The surface covered by this binder comprised two helical stretches of the target and the loops that follow them, a mix of hydrophobic side chains, polar groups and several arginines. The target was a STAS/SEC14 domain-containing protein from Sphingomonas, and its partner was a 93-residue minibinder.

Target sequence: MYDIVFERESALLATRWHRIFTPAEVAGYARAVMRGFLEARFHPGYRLLMDMSACGPQPQDTLAAFATQFRSFPRASRIAVVTTPSPVARAQILRRMPQPYLRLFDTAAEARAWVLA

Starting binder: RRRRRREDEEQIRRIADKMRDSGLVDDEFREFLIRRASRNAPLFARLVREVRRRAPEEDRDSLLNRAIMWYVLERPRGDDEEFVERFLDYLDN

Predicted structure:
Amino acid sequence: MYDIVFERESALLATRWHRIFTPAEVAGYARAVMRGFLEARFHPGYRLLMDMSACGPQPQDTLAAFATQFRSFPRASRIAVVTTPSPVARAQILRRMPQPYLRLFDTAAEARAWVLA
Amino acid sequence: RRRRRREDEEQIRRIADKMRDSGLVDDEFREFLIRRASRNAPLFARLVREVRRRAPEEDRDSLLNRAIMWYVLERPRGDDEEFVERFLDYLDN
């Protein structure tokens, strides 16, 4: 469903979602991330990479759950989201995550280069 | 000021319980937060008041959670007033 990596050297939290996710999966993800912040000794100002390129548009209740839980995370300095070129998927992300330090990318390589700059 | 201390300690537990019950964190985090905040319960209570004063009503729980994560992740340096100044700078920026 998802992979989570805390790269301490670059202060990067990298997440990949392999498929459409459910509210229960969002809750599990949030708990894993919150635990990971403590174990990896991350601080606010970290870099966030979210690869959602394997996902299409998400159900509304799932996106609402994700946005709510994400608002509780420590503030990232940059957020890069990799998505398909689907206008619906892009619009969903931007509507729910309006942070001015968030950008969308077509590829993981572009996203990673920007988020680490 | 035994009443104030008891009230502050009860607030810590209520906040930690709410975070756990909402599914955001597990029991290990809850226990860590209680231990950490109880070392200086008046300071934690002060930080909570500052968040609630600043947060829009509809966002208070999420912004409090984010602020608590900052509190947990940041290493104290200097005295309480310096820590509060760093915290307020985070909230305002």
């Amino acid at each position: 469903m998802y992979d989570i990596v805390f790269e301490r050297e670059s202060a990067l939290l990298a997440t990949r979602w392999h498929r459409i996710f459910t509210p229960a999966e969002v809750a599990g993800y949030a708990r894993a991330v919150m635990r990971g912040f403590l174990e990896a000794r991350f601080h606010p100002g970290y870099r966030l990479l979210m690869d959602m390129s394997a996902c299409g548009p998400q159900p509304q209740d799932t996106l609402a759950a994700f946005a709510t839980q994400f608002r509780s995370f420590p503030r990232a300095s940059r957020i890069a989201v990799v998505t398909t070129p689907s206008p619906v998927a892009r619009a969903q992300i931007l509507r729910r995550m309006p942070q001015p330090y968030l950008r969308l990318f077509d590829t993981a390589a572009e996203a990673r280069a920007w988020v680490l700059a | 000021r035994r009443r104030r201390r008891r009230e502050d300690e009860e607030q810590i537990r209520r906040i930690a319980d709410k975070m756990r019950d909402s599914g955001l964190v597990d029991d290990e985090f809850r226990e860590f937060l209680i231990r950490r905040a109880s070392r200086n319960a008046p300071l934690f209570a002060r930080l909570v008041r500052e968040v609630r004063r600043r947060a829009p009503e509809e966002d208070r729980d999420s912004l409090l959670n984010r602020a608590i994560m900052w509190y947990v992740l940041e290493r104290p340096r200097g005295d309480d007033e310096e820590f509060v100044e760093r915290f307020l700078d985070y909230l305002d920026n």

Every structure and outcome here came from a model's prediction, not from an experiment. Each round made one replacement in the binder and compared it with the baseline, the best design up to that point.

## Round 1: Phe32

We began with p.Phe32Ile, and the predicted verdict was a loss. Either side chain, on the binder's second helix, only grazed target Leu38. Farther away, binder Leu73 lost its backbone hydrogen bond to target His43, so the cost may have been indirect.

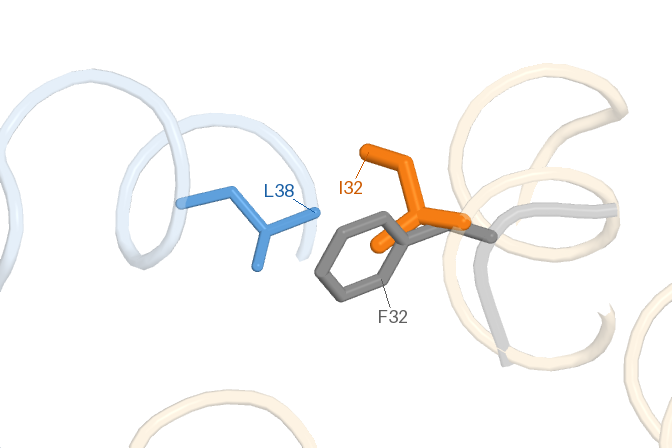
The p.Phe32Ile replacement, with the old side chain in gray, the new one in orange and target Leu38 in blue. The close-ups each come from a single predicted structure, whose polar contacts are dashed; the text counts only contacts that most of the models share.

## Round 2: Asp26

Built into the baseline, p.Asp26Asn loosened predicted binding. This loop aspartate had formed a salt bridge with target Arg35, whereas asparagine, similar in shape but neutral, held no lasting contact. Binder Glu28 also lost its bridge to that arginine, and binder Leu24 left target Ser72. The charge probably mattered.

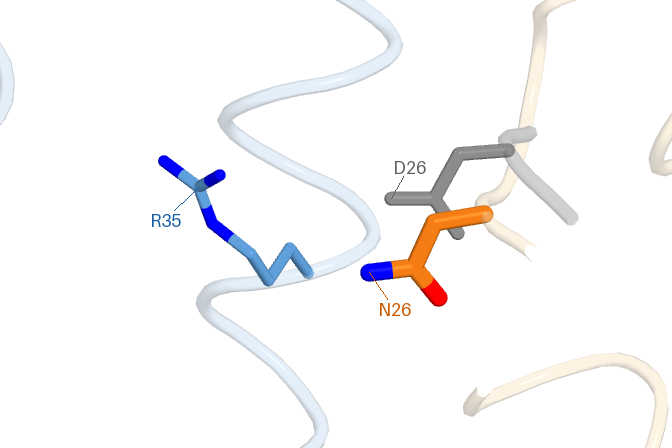
The p.Asp26Asn replacement beside target Arg35.

## Round 3: Leu73

There was reason to expect that p.Leu73His would make binding far weaker. From the fourth helix, leucine had nestled against target Phe37, Leu38, Pro44 and Pro74. With histidine, the binder could not be placed reliably, suggesting that a polar ring suited this greasy patch poorly.

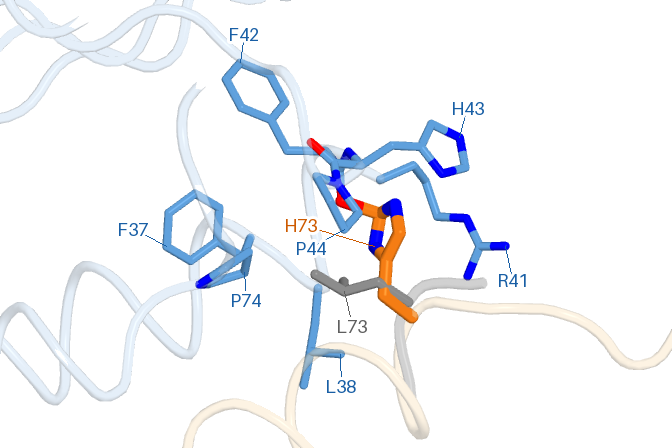
The p.Leu73His replacement among target Phe37, Leu38, Pro44, Pro74 and their neighbors.

## Round 4: Phe83

Computationally, the binder carrying p.Phe83Glu bound better than the baseline, and it took over that role. Neither residue, on the fifth helix, kept contact with the target. Elsewhere, binder Phe29 gained packing against target Met34 and Arg35, and binder Phe32 against target Leu38, perhaps through a shift in how the binder sat.

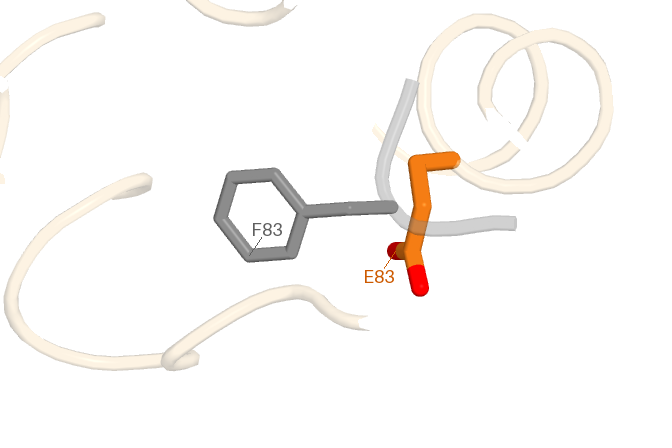
The p.Phe83Glu replacement, with no target residue near enough to draw.

## Round 5: Leu63

Variant p.Leu63Ala was predicted to be affinity-enhancing and was carried forward. Neither side chain at this fourth-helix position steadily engaged the target, but the backbone of binder Tyr90 gained a hydrogen bond to target Arg75. Removing bulk may have let the helices settle differently.

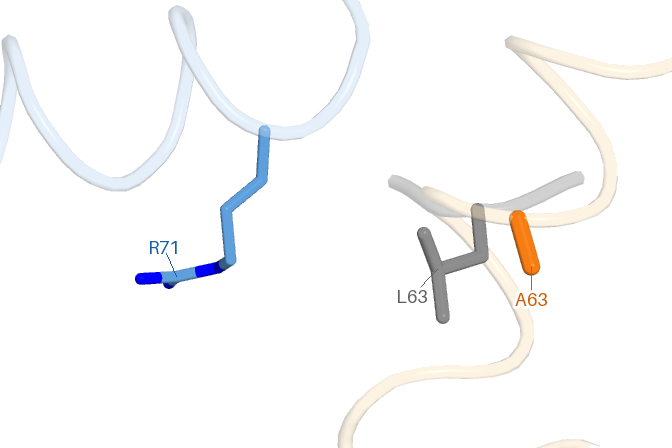
The p.Leu63Ala replacement with target Arg71.

## Round 6: Trp70

Next came p.Trp70Phe, and the computed verdict was a loss. Both rings rested on target Pro44, yet target Arg75 lost its packing with binder Arg66 and its hydrogen bond to the backbone of binder Tyr90. The larger tryptophan may have braced this region from the fourth helix.

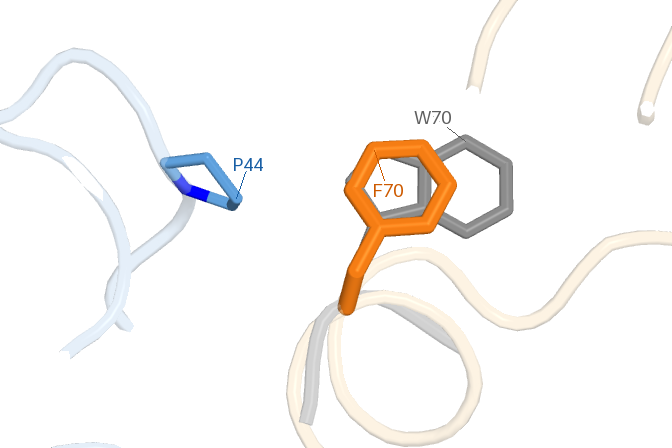
The p.Trp70Phe replacement beside target Pro44.

## Round 7: Ser62

Introduced into the baseline, p.Ser62Ala roughly preserved predicted binding and was not kept. Both small side chains lay against target Arg71 from the fourth helix, so the serine hydroxyl appeared dispensable.

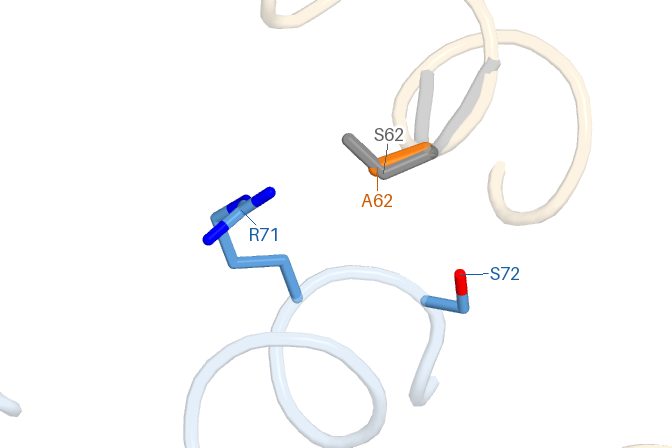
The p.Ser62Ala replacement with target Arg71 and Ser72.

## Round 8: Arg66

The replacement p.Arg66Gln was expected to weaken binding. This fourth-helix arginine had hydrogen-bonded to the backbone of target Arg71 and Phe73 while leaning on target Ser72 and Arg75. Glutamine retained only the bond to Phe73, plausibly because it is shorter and has fewer hydrogen-bond donors.

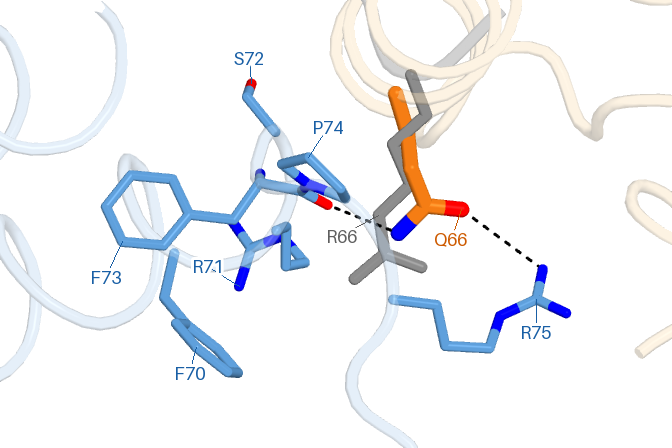
The p.Arg66Gln replacement alongside target residues Phe70 through Arg75.

## Round 9: Asp59

In the computation, the binder carrying p.Asp59Glu bound comparably to the baseline, which stood. The starting salt bridge from this fourth-helix position to target Arg71 had already lapsed, and glutamate did not restore it. Binder Arg66 traded its hydrogen bond to target Phe73 for packing, while a hydrogen bond to target His43 appeared and one to target Gln69 vanished. These changes may have canceled out.

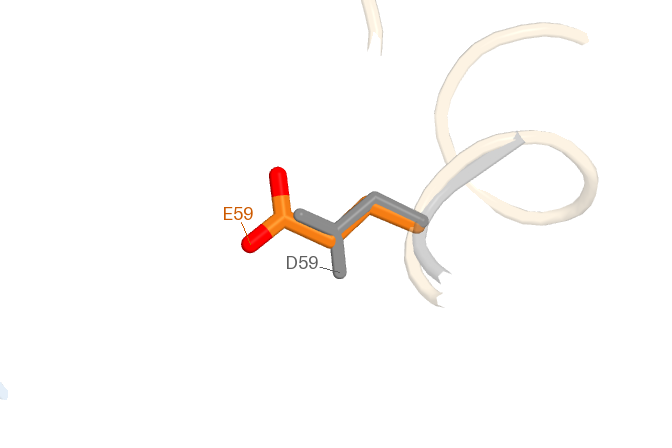
The p.Asp59Glu replacement, with no target residue within drawing range.

## Round 10: Asn93

Variant p.Asn93Asp was modeled as affinity-preserving and was not adopted. The binder's terminal residue hydrogen-bonded to target Arg75 through its backbone, which either amino acid could supply. Aspartate added packing against that arginine, but no salt bridge.

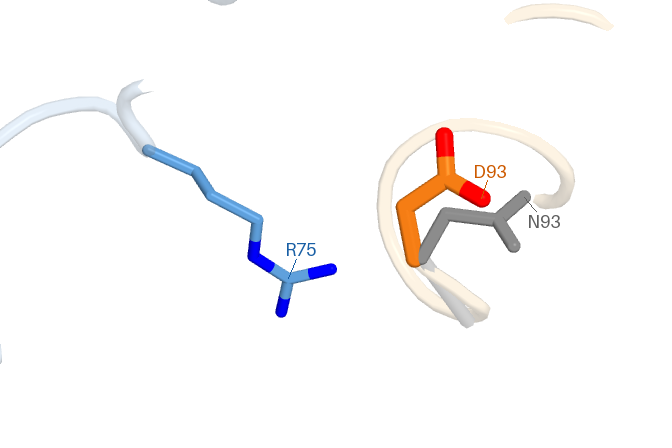
The p.Asn93Asp replacement beside target Arg75.

## Round 11: Glu83

For p.Glu83Phe, a return to the original residue, the predicted verdict was neutral, so glutamate stayed. The position still made no lasting contact, although binder Leu24 and Val25 gained packing on target Met34, and Leu24 on target Phe73. With Ala63 in the binder, glutamate's earlier advantage was no longer evident, and the contacts did not explain why.

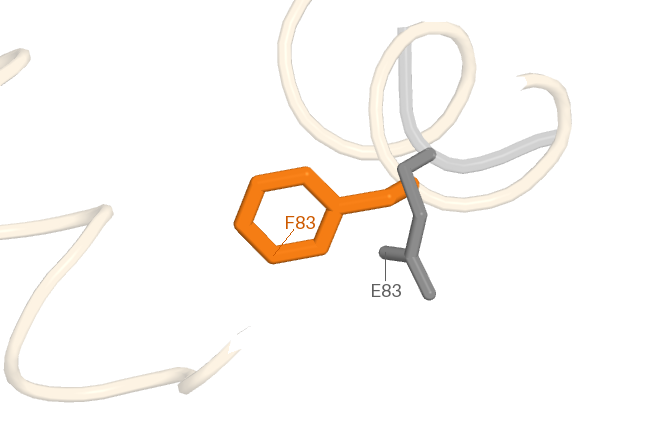
The p.Glu83Phe replacement, with no target residue close enough to show.

## Round 12: Tyr90

Engineered into the baseline, p.Tyr90Gln greatly loosened predicted binding. The fifth-helix tyrosine had packed against target Pro44 and Arg75, hydrogen-bonding to the latter through both side chain and backbone. The glutamine variant found no dependable binding arrangement, suggesting that polarity alone could not stand in for the ring.

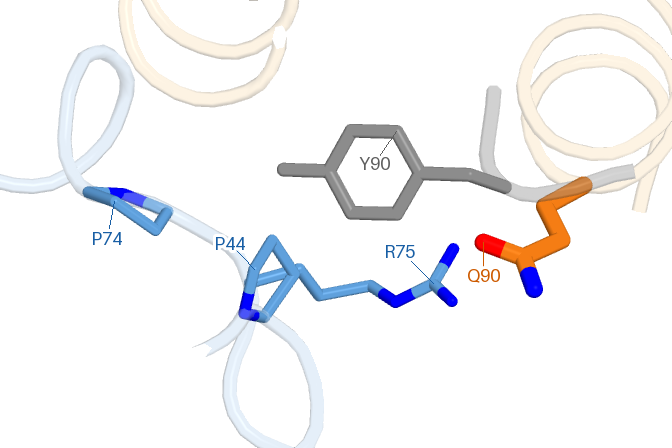
The p.Tyr90Gln variant laid onto the earlier design's pose, with target Pro44, Pro74 and Arg75.

## Round 13: Glu28

There were grounds to expect that p.Glu28Val would make binding much weaker. On the second helix, valine still touched target Arg35 but could not reproduce glutamate's salt bridge. Binder Phe29 also lost that arginine, and binder Ser22 and Leu24 lost target Gln69. Gains elsewhere, including a bridge from binder Asp59 to target Arg71, apparently could not make up for the missing charge.

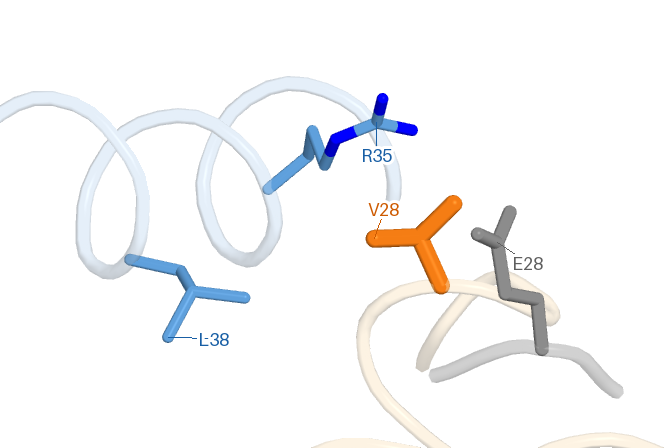
The p.Glu28Val replacement with target Arg35 and Leu38.

## Round 14: Leu24

Computationally, the binder carrying p.Leu24Asn bound far less favorably than the baseline. This loop leucine had rested against target Gln69 and Ser72, which asparagine merely brushed. Among other shifts, binder Phe29 came away from target Met34 and Arg35. Leucine's nonpolar bulk probably helped seat the loop.

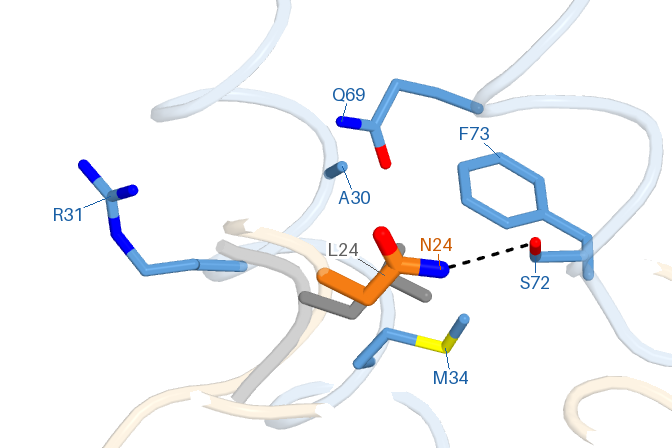
The p.Leu24Asn replacement amid target Ala30, Arg31, Met34, Gln69, Ser72 and Phe73.

## Round 15: Tyr90

Variant p.Tyr90Leu was predicted to be strongly affinity-lowering. As with glutamine, the model could not settle on a complex. Hydrophobicity alone seemed insufficient too, implying that target Pro44 and Arg75 favored tyrosine's flat ring, its hydroxyl, or both.

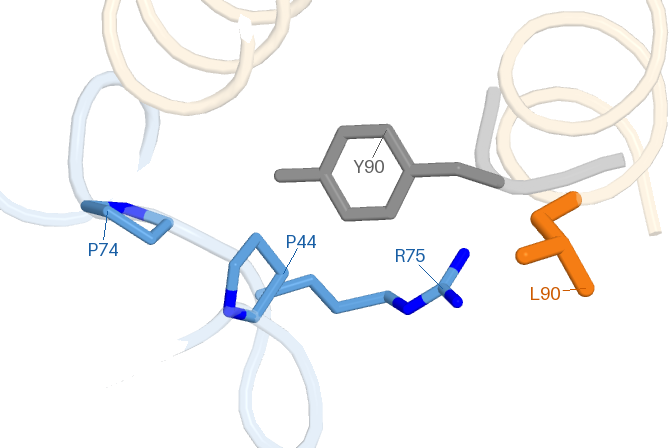
The p.Tyr90Leu variant superimposed on the earlier design's pose, with target Pro44, Pro74 and Arg75.

## Round 16: Phe29

For p.Phe29Val, the computed verdict was a gain, giving a new baseline. On the second helix, phenylalanine had touched target Met34, Arg35 and Leu38, and valine kept only Arg35. However, binder Val25 now reached target Met34, and binder Leu33 and Met69 reached target Leu38. The smaller residue may have let its neighbors close in.

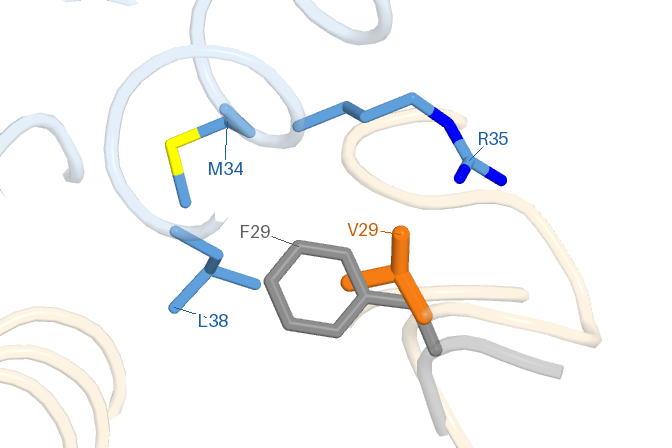
The p.Phe29Val replacement with target Met34, Arg35 and Leu38.

## Round 17: Asp92

Placed in the baseline, p.Asp92Leu loosened modeled binding. Both residues, on the fifth helix, scarcely reached target Arg75. Binder Met69 gained packing on target Phe37, but binder Arg66 and Tyr90 each lost a hydrogen bond, and binder Leu73 slipped off target Pro74. Aspartate may have offered a longer-range attraction to this arginine-rich surface.

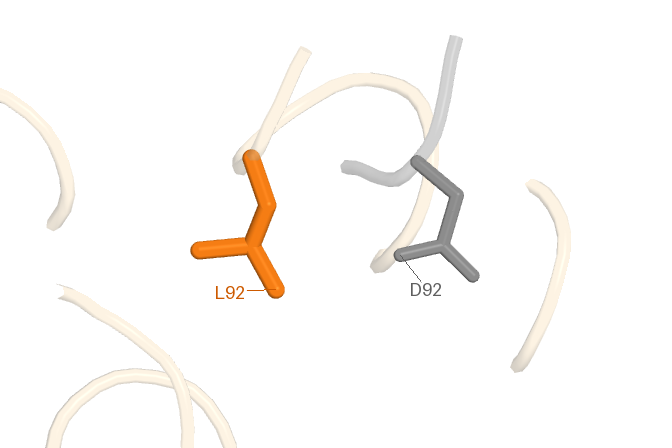
The p.Asp92Leu replacement, with the old binder laid onto the new pose and no target residue near enough to draw.

## Round 18: Asp59

Tried on the updated baseline, p.Asp59Glu was expected to make binding neither stronger nor weaker, and it was left behind. Neither acid held a steady contact with the target, so the extra methylene apparently had little to contribute.

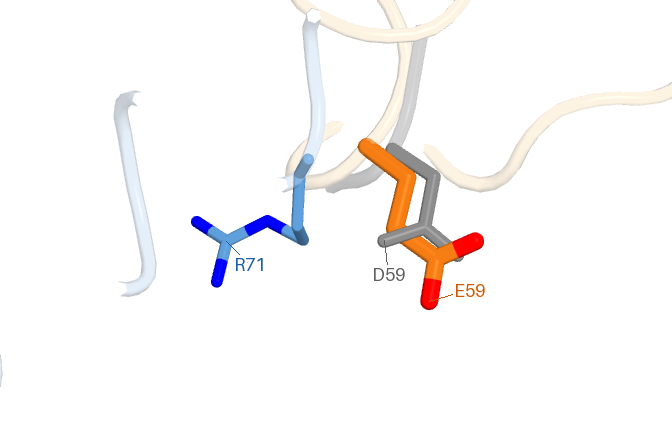
The p.Asp59Glu replacement with target Arg71.

## The resulting design

The best design carried p.Phe83Glu, p.Leu63Ala and p.Phe29Val. It was predicted to bind far better than the starting binder, with a confidently modeled interface.

Final binder: RRRRRREDEEQIRRIADKMRDSGLVDDEVREFLIRRASRNAPLFARLVREVRRRAPEEDRDSALNRAIMWYVLERPRGDDEEEVERFLDYLDN

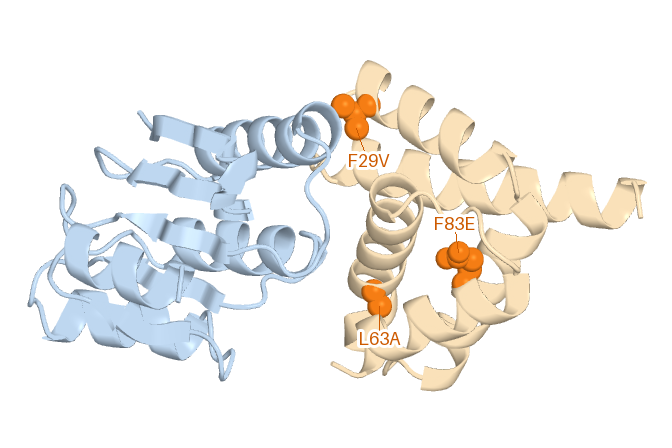
The whole final complex, with the target in pale blue, the binder in pale orange and side chains that differ from the start as orange spheres.

So what did this target want? The predictions favored a hydrophobic Leu73 on the binder against target Phe37, Leu38, Pro44 and Pro74, with the binder's large aromatics, Trp70 and Tyr90, around target Pro44 and Arg75. They also favored binder Arg66 for reaching the target's backbone, nonpolar bulk at binder Leu24, and acids at binder positions 26 and 28 facing target Arg35.

Smaller nonpolar residues were preferred at binder positions 29 and 63, while 59, 62 and 93 tolerated conservative replacements, and the benefit of Glu83 depended on context. The predictions argued against neutralizing the binder's Asp26, Glu28 or Asp92, making its Leu24 or Leu73 polar, or trimming its Phe32, Arg66, Trp70 or Tyr90.